Biochemist: The target is a cupin 2 conserved barrel domain-containing protein from Onygenales: MSTQPAQRYITTHNSTGASVFDTTIPTTVPEIEFPGGQATLTVDYATEGFPTSLSDNRDIEIYKKHLATPPGIVLENGTVMRRVALKPGWTSPMYRTMSIDIGVIVDGSVELVLDSGESRLLNRGDVFVQRATMHKWRNASSTEPVTILGFIQPCAPLEVAGKLLEEEHPA

The starting nanobody, numbered sequentially along its chain, is: EVQLVESGGGLVQPGGSLTLSCAASGFTFSRYDYAWYRQAPGKKRELVAHIDVDGTIKYMDSVKGRFTISRDNAKNSVYLQMNSLRAEDTAVYYCAAFRLYDGPLSWGQGTLVTVSS

Structure prediction before any mutation:
Amino acid sequence: MSTQPAQRYITTHNSTGASVFDTTIPTTVPEIEFPGGQATLTVDYATEGFPTSLSDNRDIEIYKKHLATPPGIVLENGTVMRRVALKPGWTSPMYRTMSIDIGVIVDGSVELVLDSGESRLLNRGDVFVQRATMHKWRNASSTEPVTILGFIQPCAPLEVAGKLLEEEHPA
Amino acid sequence: EVQLVESGGGLVQPGGSLTLSCAASGFTFSRYDYAWYRQAPGKKRELVAHIDVDGTIKYMDSVKGRFTISRDNAKNSVYLQMNSLRAEDTAVYYCAAFRLYDGPLSWGQGTLVTVSS
């Protein structure tokens, strides 16, 4: 991606209790290029536990660890906020994570394609909720990237049609 | 718990060679793709080399012909053979495991490579 990177702002409290912006973490989030160069990822925040502990900046310290060692797609007992940019013409493999994924198309358009053969074209501003479904992302534009912002939380074990669902990736 | 541990970094003269190793534990090694990334001070972490489950390999242009990535499923290890090292190869090198195209599943803590005369 050659465009100016998106900024991520974190708020906190100063010594008098007033709300301020955090300055201990840069507002530019490090980008991670996928192998093959067809997509990039940022991890814009990550938390562990519920309810999230904010005392003594515990959440910020946990996130600093995840900046140094990025989590996988699903953070066990936590939430990951991720931004993925897909280059024009790229289609992901079909895959499943055992999670609830809530997100929005920030810019561009993308097809969300399910293993049933159903698909939806998601445009800028459209939101999605994925419930551990087997899916792929298809950016059918030959010229425009798409940016997807998602919040991912693990889900409890799920049985569908007599089968306990598991994480899956392409053969 | 998924763990990746890099080793083999060190100080080497330009034109020299190093072999980096990445030992994996806590998951089924053979079912994952692996990559080496590097990060120099003040720079973005960049992809250096990638090897997938079926053995397909890709390199960044600047290391092609000098670096070789390999995997050994029997030893649960990934290697990066670095030859003809240059000053611009100085960086902390990170091993990463991939399960899905949504990005790295896990990272190692990194191993420092310094190329200096």

Structural biologist: Every structure and binding effect we discuss is computed rather than measured.

Biochemist: Binder D102, in CDR3, lies against target I73 and Y95, hydrogen-bonding to Y95 and, through its backbone, to R82. Would you label D102E beneficial, detrimental or neutral?

Structural biologist: Beneficial, as predicted, so this candidate becomes the reference for comparison. E102 keeps target I73 and R82 but leaves Y95. Binder Y101 now meets Y95 and hydrogen-bonds to target H169, while binder R45 bonds to the target's A68 backbone. The longer side chain may let its neighbours settle better.

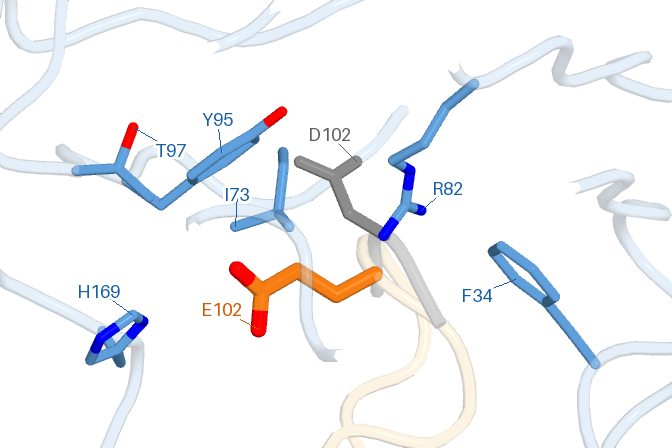
D102E, with the old side chain gray, the new one orange, and target residues including I73, R82 and Y95 blue. Dashes in these pictures mark polar contacts in a single prediction; the text counts only contacts that most of the models share.

Biochemist: Binder H50, in CDR2, rests on target P35. Does binding rise after H50T?

Structural biologist: No, predicted binding stays about flat, and the reference stands. Threonine still meets P35, so that contact apparently needs no ring. Binder L100 also reaches target Q38, without evident benefit.

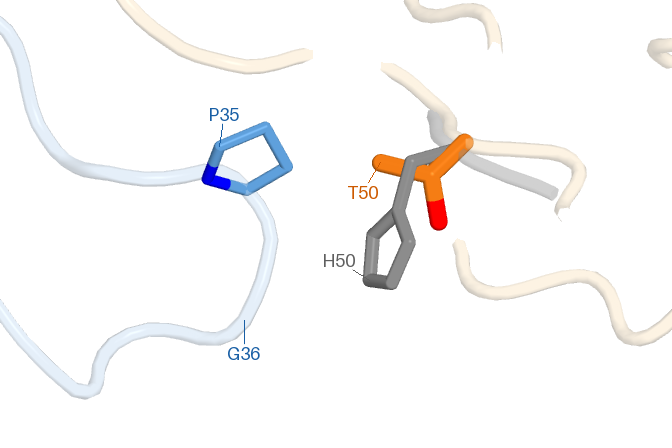
H50T beside target P35 and G36.

Biochemist: In CDR3, R99 touches and hydrogen-bonds to target H169. What does R99G do to binding?

Structural biologist: It leaves modelled binding essentially unchanged and isn't adopted. Glycine only grazes target F34, but binder F98 gains target I32, and binder L100 gains Q38 and P93, perhaps compensating.

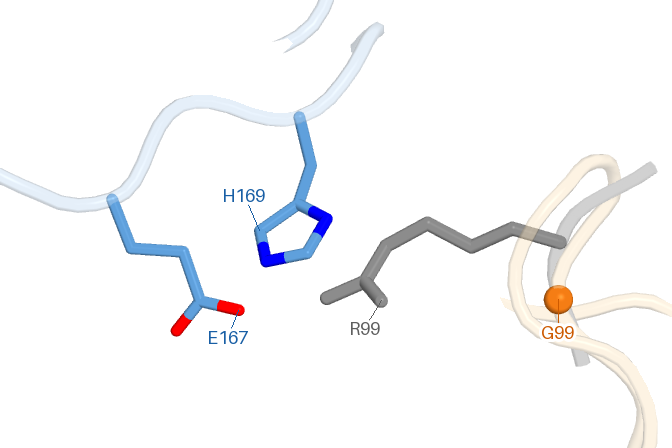
R99G with target E167 and H169.

Biochemist: Binder E102 contacts target I73 and R82, and binder P104 sits against target I32. What is the expected effect of E102D with P104N?

Structural biologist: They are expected to diminish binding greatly, and no reliable bound arrangement emerges. The starting design accommodates aspartate, so I suspect the loss of proline's rigidity, though P104N isn't tested alone.

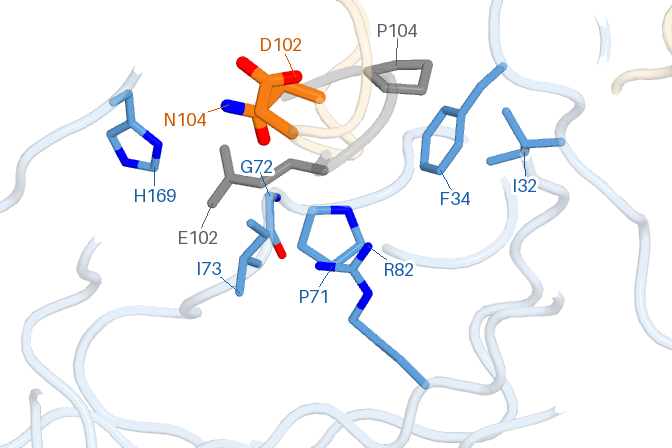
E102D and P104N among target I32, I73 and R82.

Biochemist: Between them, binder G103 just brushes target F34. Could G103R cost the binder some grip?

Structural biologist: Yes, the predicted grip loosens sharply, and the binder's placement becomes uncertain. Arginine may be too bulky for this part of CDR3.

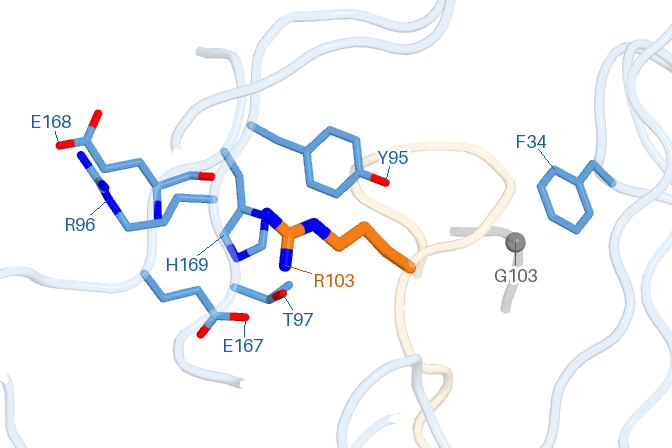
G103R laid onto the reference pose, with target F34, Y95 and E167.

Biochemist: R31, in CDR1, has no lasting contact with the target. Does R31Y improve complementarity?

Structural biologist: No, computed binding is about the same, so R31 stays. Tyrosine finds no stable partner either, suggesting this position lies outside the interface.

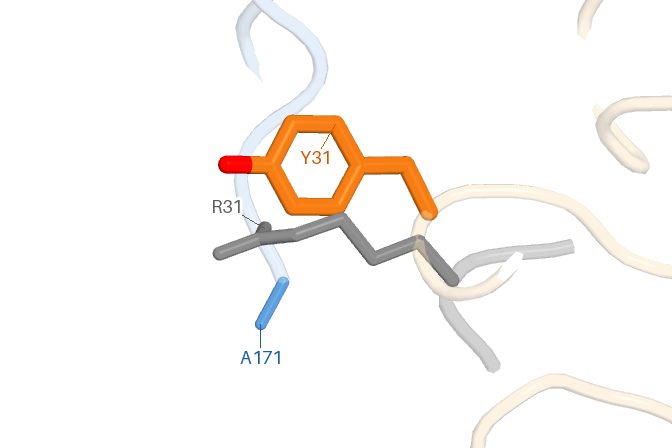
R31Y with target A171.

Biochemist: Take binder G103 again, skimming target F34. Is G103A beneficial, detrimental or neutral?

Structural biologist: Strongly detrimental in the prediction, with no dependable pose. Even a methyl group seems too much, so the loop may need either the space or the backbone angles that glycine allows.

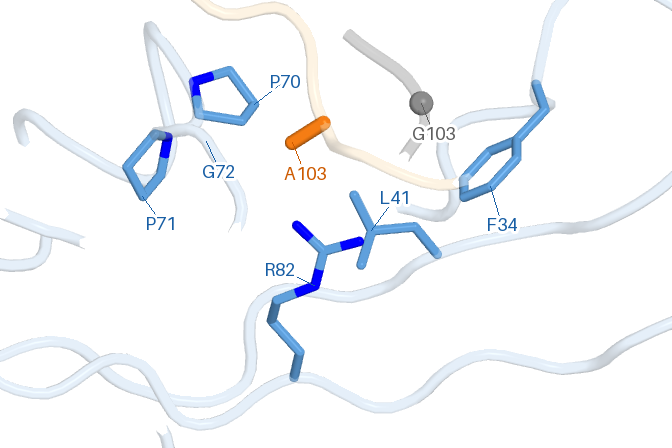
G103A laid onto the reference pose, with target F34, L41 and P71.

Biochemist: Binder R99 leans on target H169 and bonds to it. Does binding rise with R99K?

Structural biologist: No, it is predicted to fall, and the complex is poorly defined. Lysine keeps the charge, yet glycine is tolerated without it, so neither charge nor lost contacts explain this.

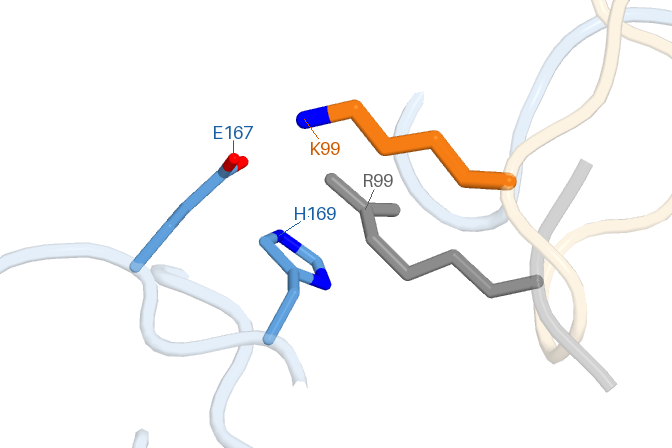
R99K beside target E167 and H169.

Biochemist: Y101, in CDR3, nestles against target P93, Y95, H169 and P170, with a hydrogen bond to H169. What does Y101M do?

Structural biologist: It impairs predicted binding and leaves no trustworthy pose. Flexible methionine probably substitutes poorly for a flat ring with a polar tip.

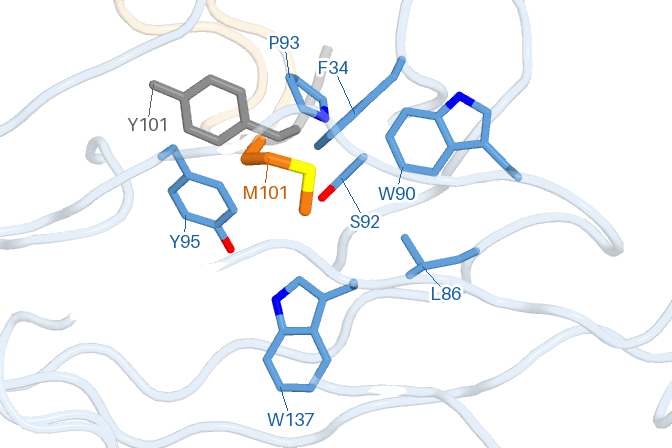
Y101M among target W90, P93 and Y95.

Biochemist: Also in CDR3, L100 lightly touches target F34, P35 and W90, while L105 skims target P71, G72 and I73. What should I expect from L100V with L105K?

Structural biologist: They are expected to enhance binding greatly, and this candidate becomes the reference. V100 settles against target W90 and P93, while K105 only grazes P70, P71, G72 and E167. Binder Y101 loses its hydrogen bond to H169. Compact valine may fit those rings better, and lysine may complement acidic E167, but neither mutation can be credited separately.

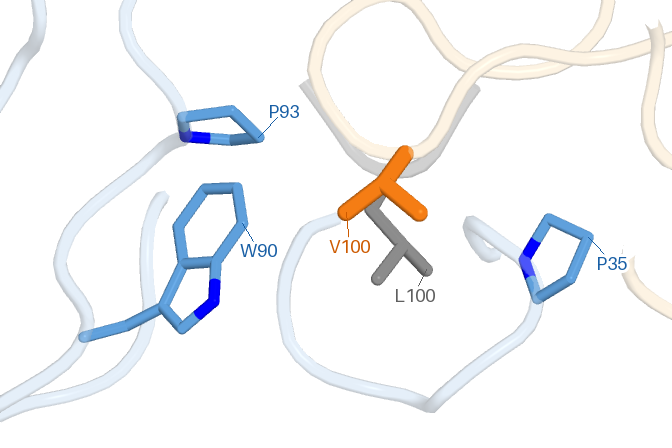
L100V with target P35, W90 and P93.

Biochemist: A35, in CDR1, makes glancing contact with target P35. Could A35G cost some grip?

Structural biologist: Yes, the modelled grip loosens. Glycine holds no steady contact, and the missing methyl may also have supported nearby binder side chains.

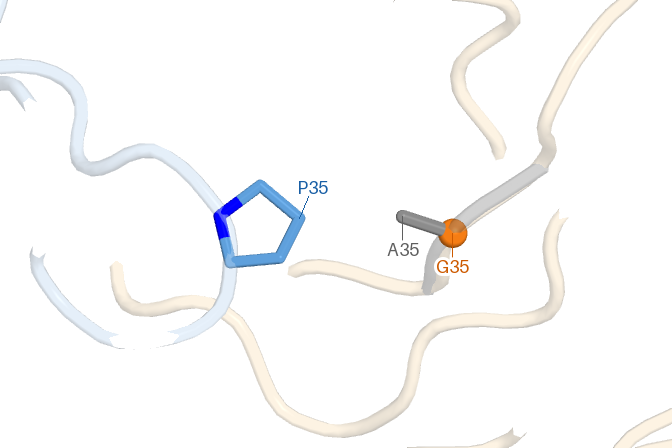
Binder mutation A35G beside target P35.

Biochemist: Binder Y101 now rests against target I73, P93, Y95 and H169. Does Y101F improve the fit?

Structural biologist: No, predicted binding worsens greatly, without a convincing pose. Only the hydroxyl is removed, but it has no evident hydrogen bond to the target in this reference, so the contacts don't explain so large a loss.

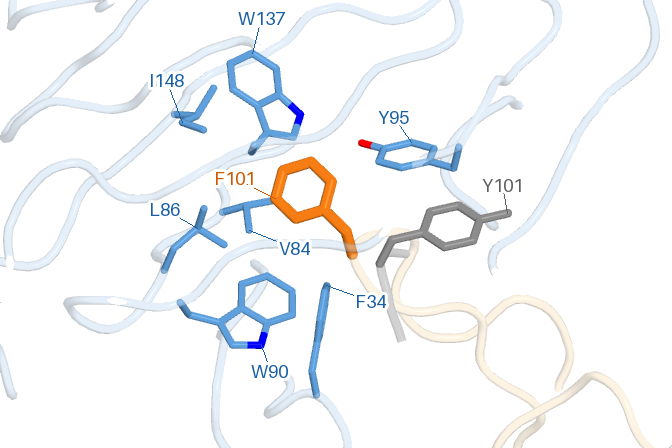
Y101F among target F34, W90 and Y95.

Biochemist: With the same tyrosine contacts at stake, which label suits Y101A: beneficial, detrimental or neutral?

Structural biologist: Detrimental in the model, though less so than phenylalanine. Alanine retains target P93 and Y95. Binder E102 trades its G72 contact and I73 backbone bond for target Y95 and H169, and binder R99 loses its bond to H169. Tyrosine seems to help organize the surrounding loop.

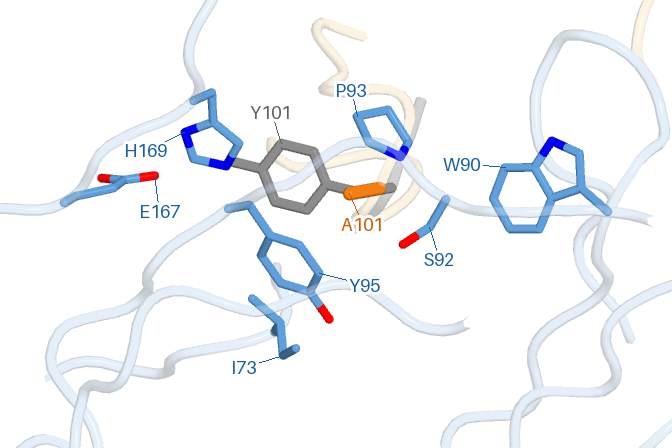
Y101A with target I73, P93, Y95 and H169.

Biochemist: Binder G103 still only grazes target F34. Does binding rise after G103P?

Structural biologist: No, computed binding falls steeply, and the binder cannot be placed reliably. Proline restricts the backbone, and together with arginine and alanine it suggests a turn that depends on glycine.

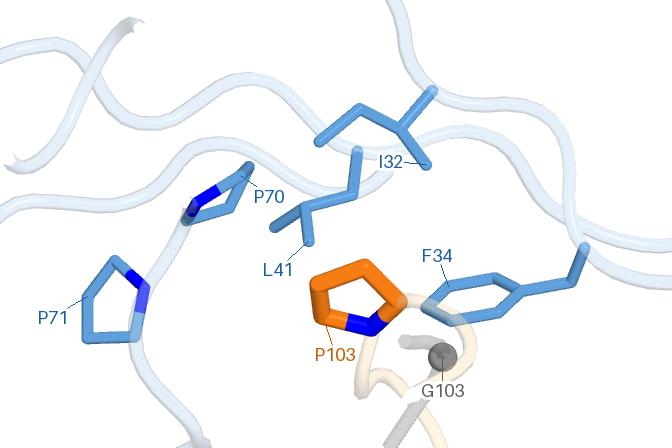
G103P among target I32, F34 and P70.

Biochemist: K58, in CDR2, has no consistent target partner. What does K58Y do to binding?

Structural biologist: It enhances predicted binding, giving a new reference. Tyrosine lies against target P35 and G36, plausibly because proline and glycine offer a good surface for an aromatic ring. Binder L47 gains contact with target E33 and F34, including a backbone hydrogen bond to E33, while binder W107 leaves target I32.

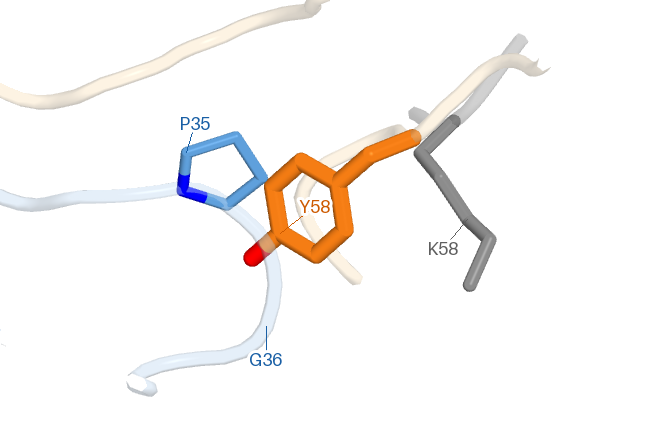
K58Y beside target P35 and G36.

Biochemist: Binder H50 and Y58 both touch target P35, and Y58 also covers G36. Briefly, what is expected of H50W with Y58V?

Structural biologist: They are expected to diminish binding. Tryptophan covers P35 and G36, but valine makes no lasting contact. Binder L47 loses target E33 and F34, although binder W107 regains I32. A larger ring at 50 apparently cannot replace the one at 58, but the two effects aren't separated.

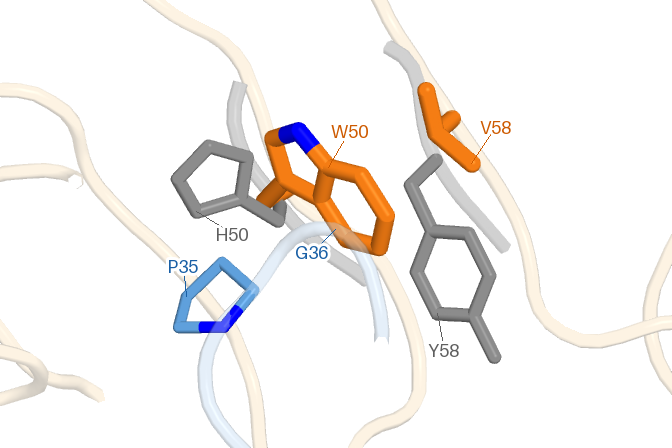
H50W and Y58V with target P35 and G36.

Biochemist: Binder E102 touches target G72 and I73, bonds to R82 and the I73 backbone, and sits near like-charged E167. Binder G103 brushes target F34. Could E102W with G103T cost some grip?

Structural biologist: Yes, the predicted grip loosens drastically, leaving no credible pose. Losing glycine could suffice, judging by its other replacements, so tryptophan's own effect is unknown.

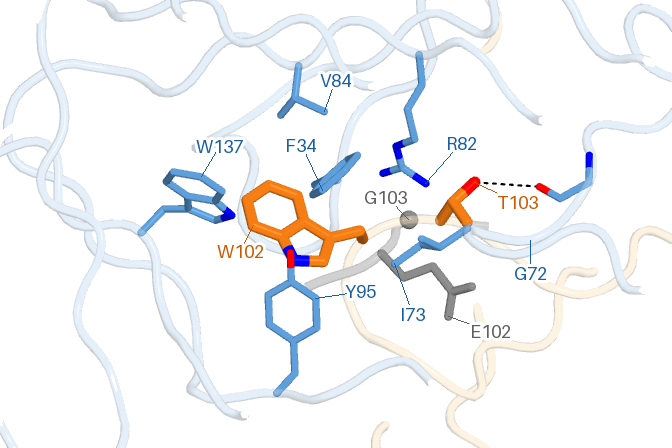
E102W and G103T among target F34, G72, I73 and R82.

Biochemist: In this reference, binder Y101 contacts target I73, P93, Y95 and H169 and hydrogen-bonds to E167. Does Y101F improve complementarity here?

Structural biologist: No, modelled binding is far worse. The ring keeps Y95 but shifts to target F34, V84, L86, W90 and S92, with its backbone bonding to R82. Binder L47 loses target E33 and F34. Without its hydroxyl, the ring may drift into a greasier pocket and displace the binder, which could explain why small alanine and flexible methionine cost less.

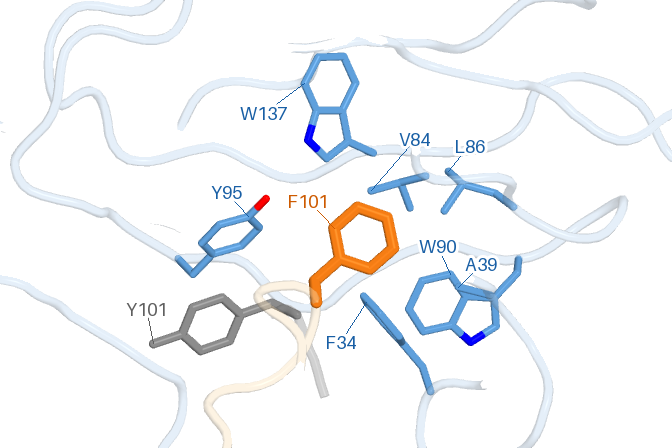
Y101F with target F34, V84, L86 and W90.

Biochemist: Which candidate is best overall?

Structural biologist: The one carrying K58Y, L100V, D102E and L105K, predicted to bind far better than the start: EVQLVESGGGLVQPGGSLTLSCAASGFTFSRYDYAWYRQAPGKKRELVAHIDVDGTIYYMDSVKGRFTISRDNAKNSVYLQMNSLRAEDTAVYYCAAFRVYEGPKSWGQGTLVTVSS

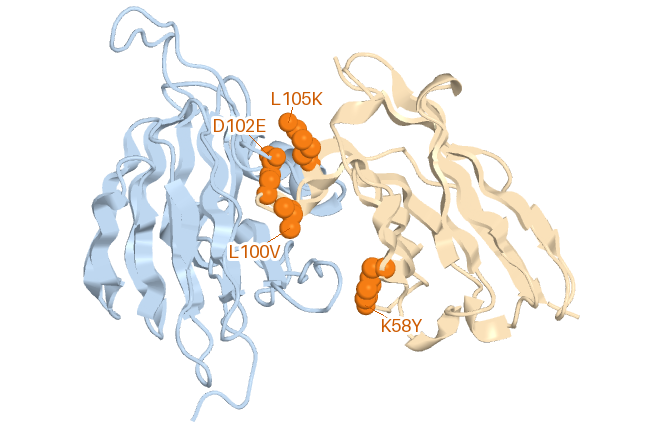
The whole final complex, with the target pale blue, the binder pale orange, and side chains that differ from the start as orange spheres.

Biochemist: What does this target want from a binder?

Structural biologist: The predictions favor aromatic and nonpolar side chains around the target loop from I32 to G36, supplied by binder Y37, L47, Y58, F98 and P104. Either histidine or threonine serves at binder position 50. The framework also contributes: K44 forms a salt bridge with target E33, R45 bonds to the A68 backbone, and W107 rests on T69 and P70.

In CDR3, they favor valine at 100 against target P93, together with lysine at 105. They prefer tyrosine at 101, its ring among target I73, P93, Y95 and H169 and its polar tip available to E167. Position 102 suits glutamate, beside target G72, I73 and R82, and 103 calls for glycine.

They disfavor replacing binder G103 or Y101, even with close relatives, as well as A35G, R99K and the paired mutations that remove P104 or Y58.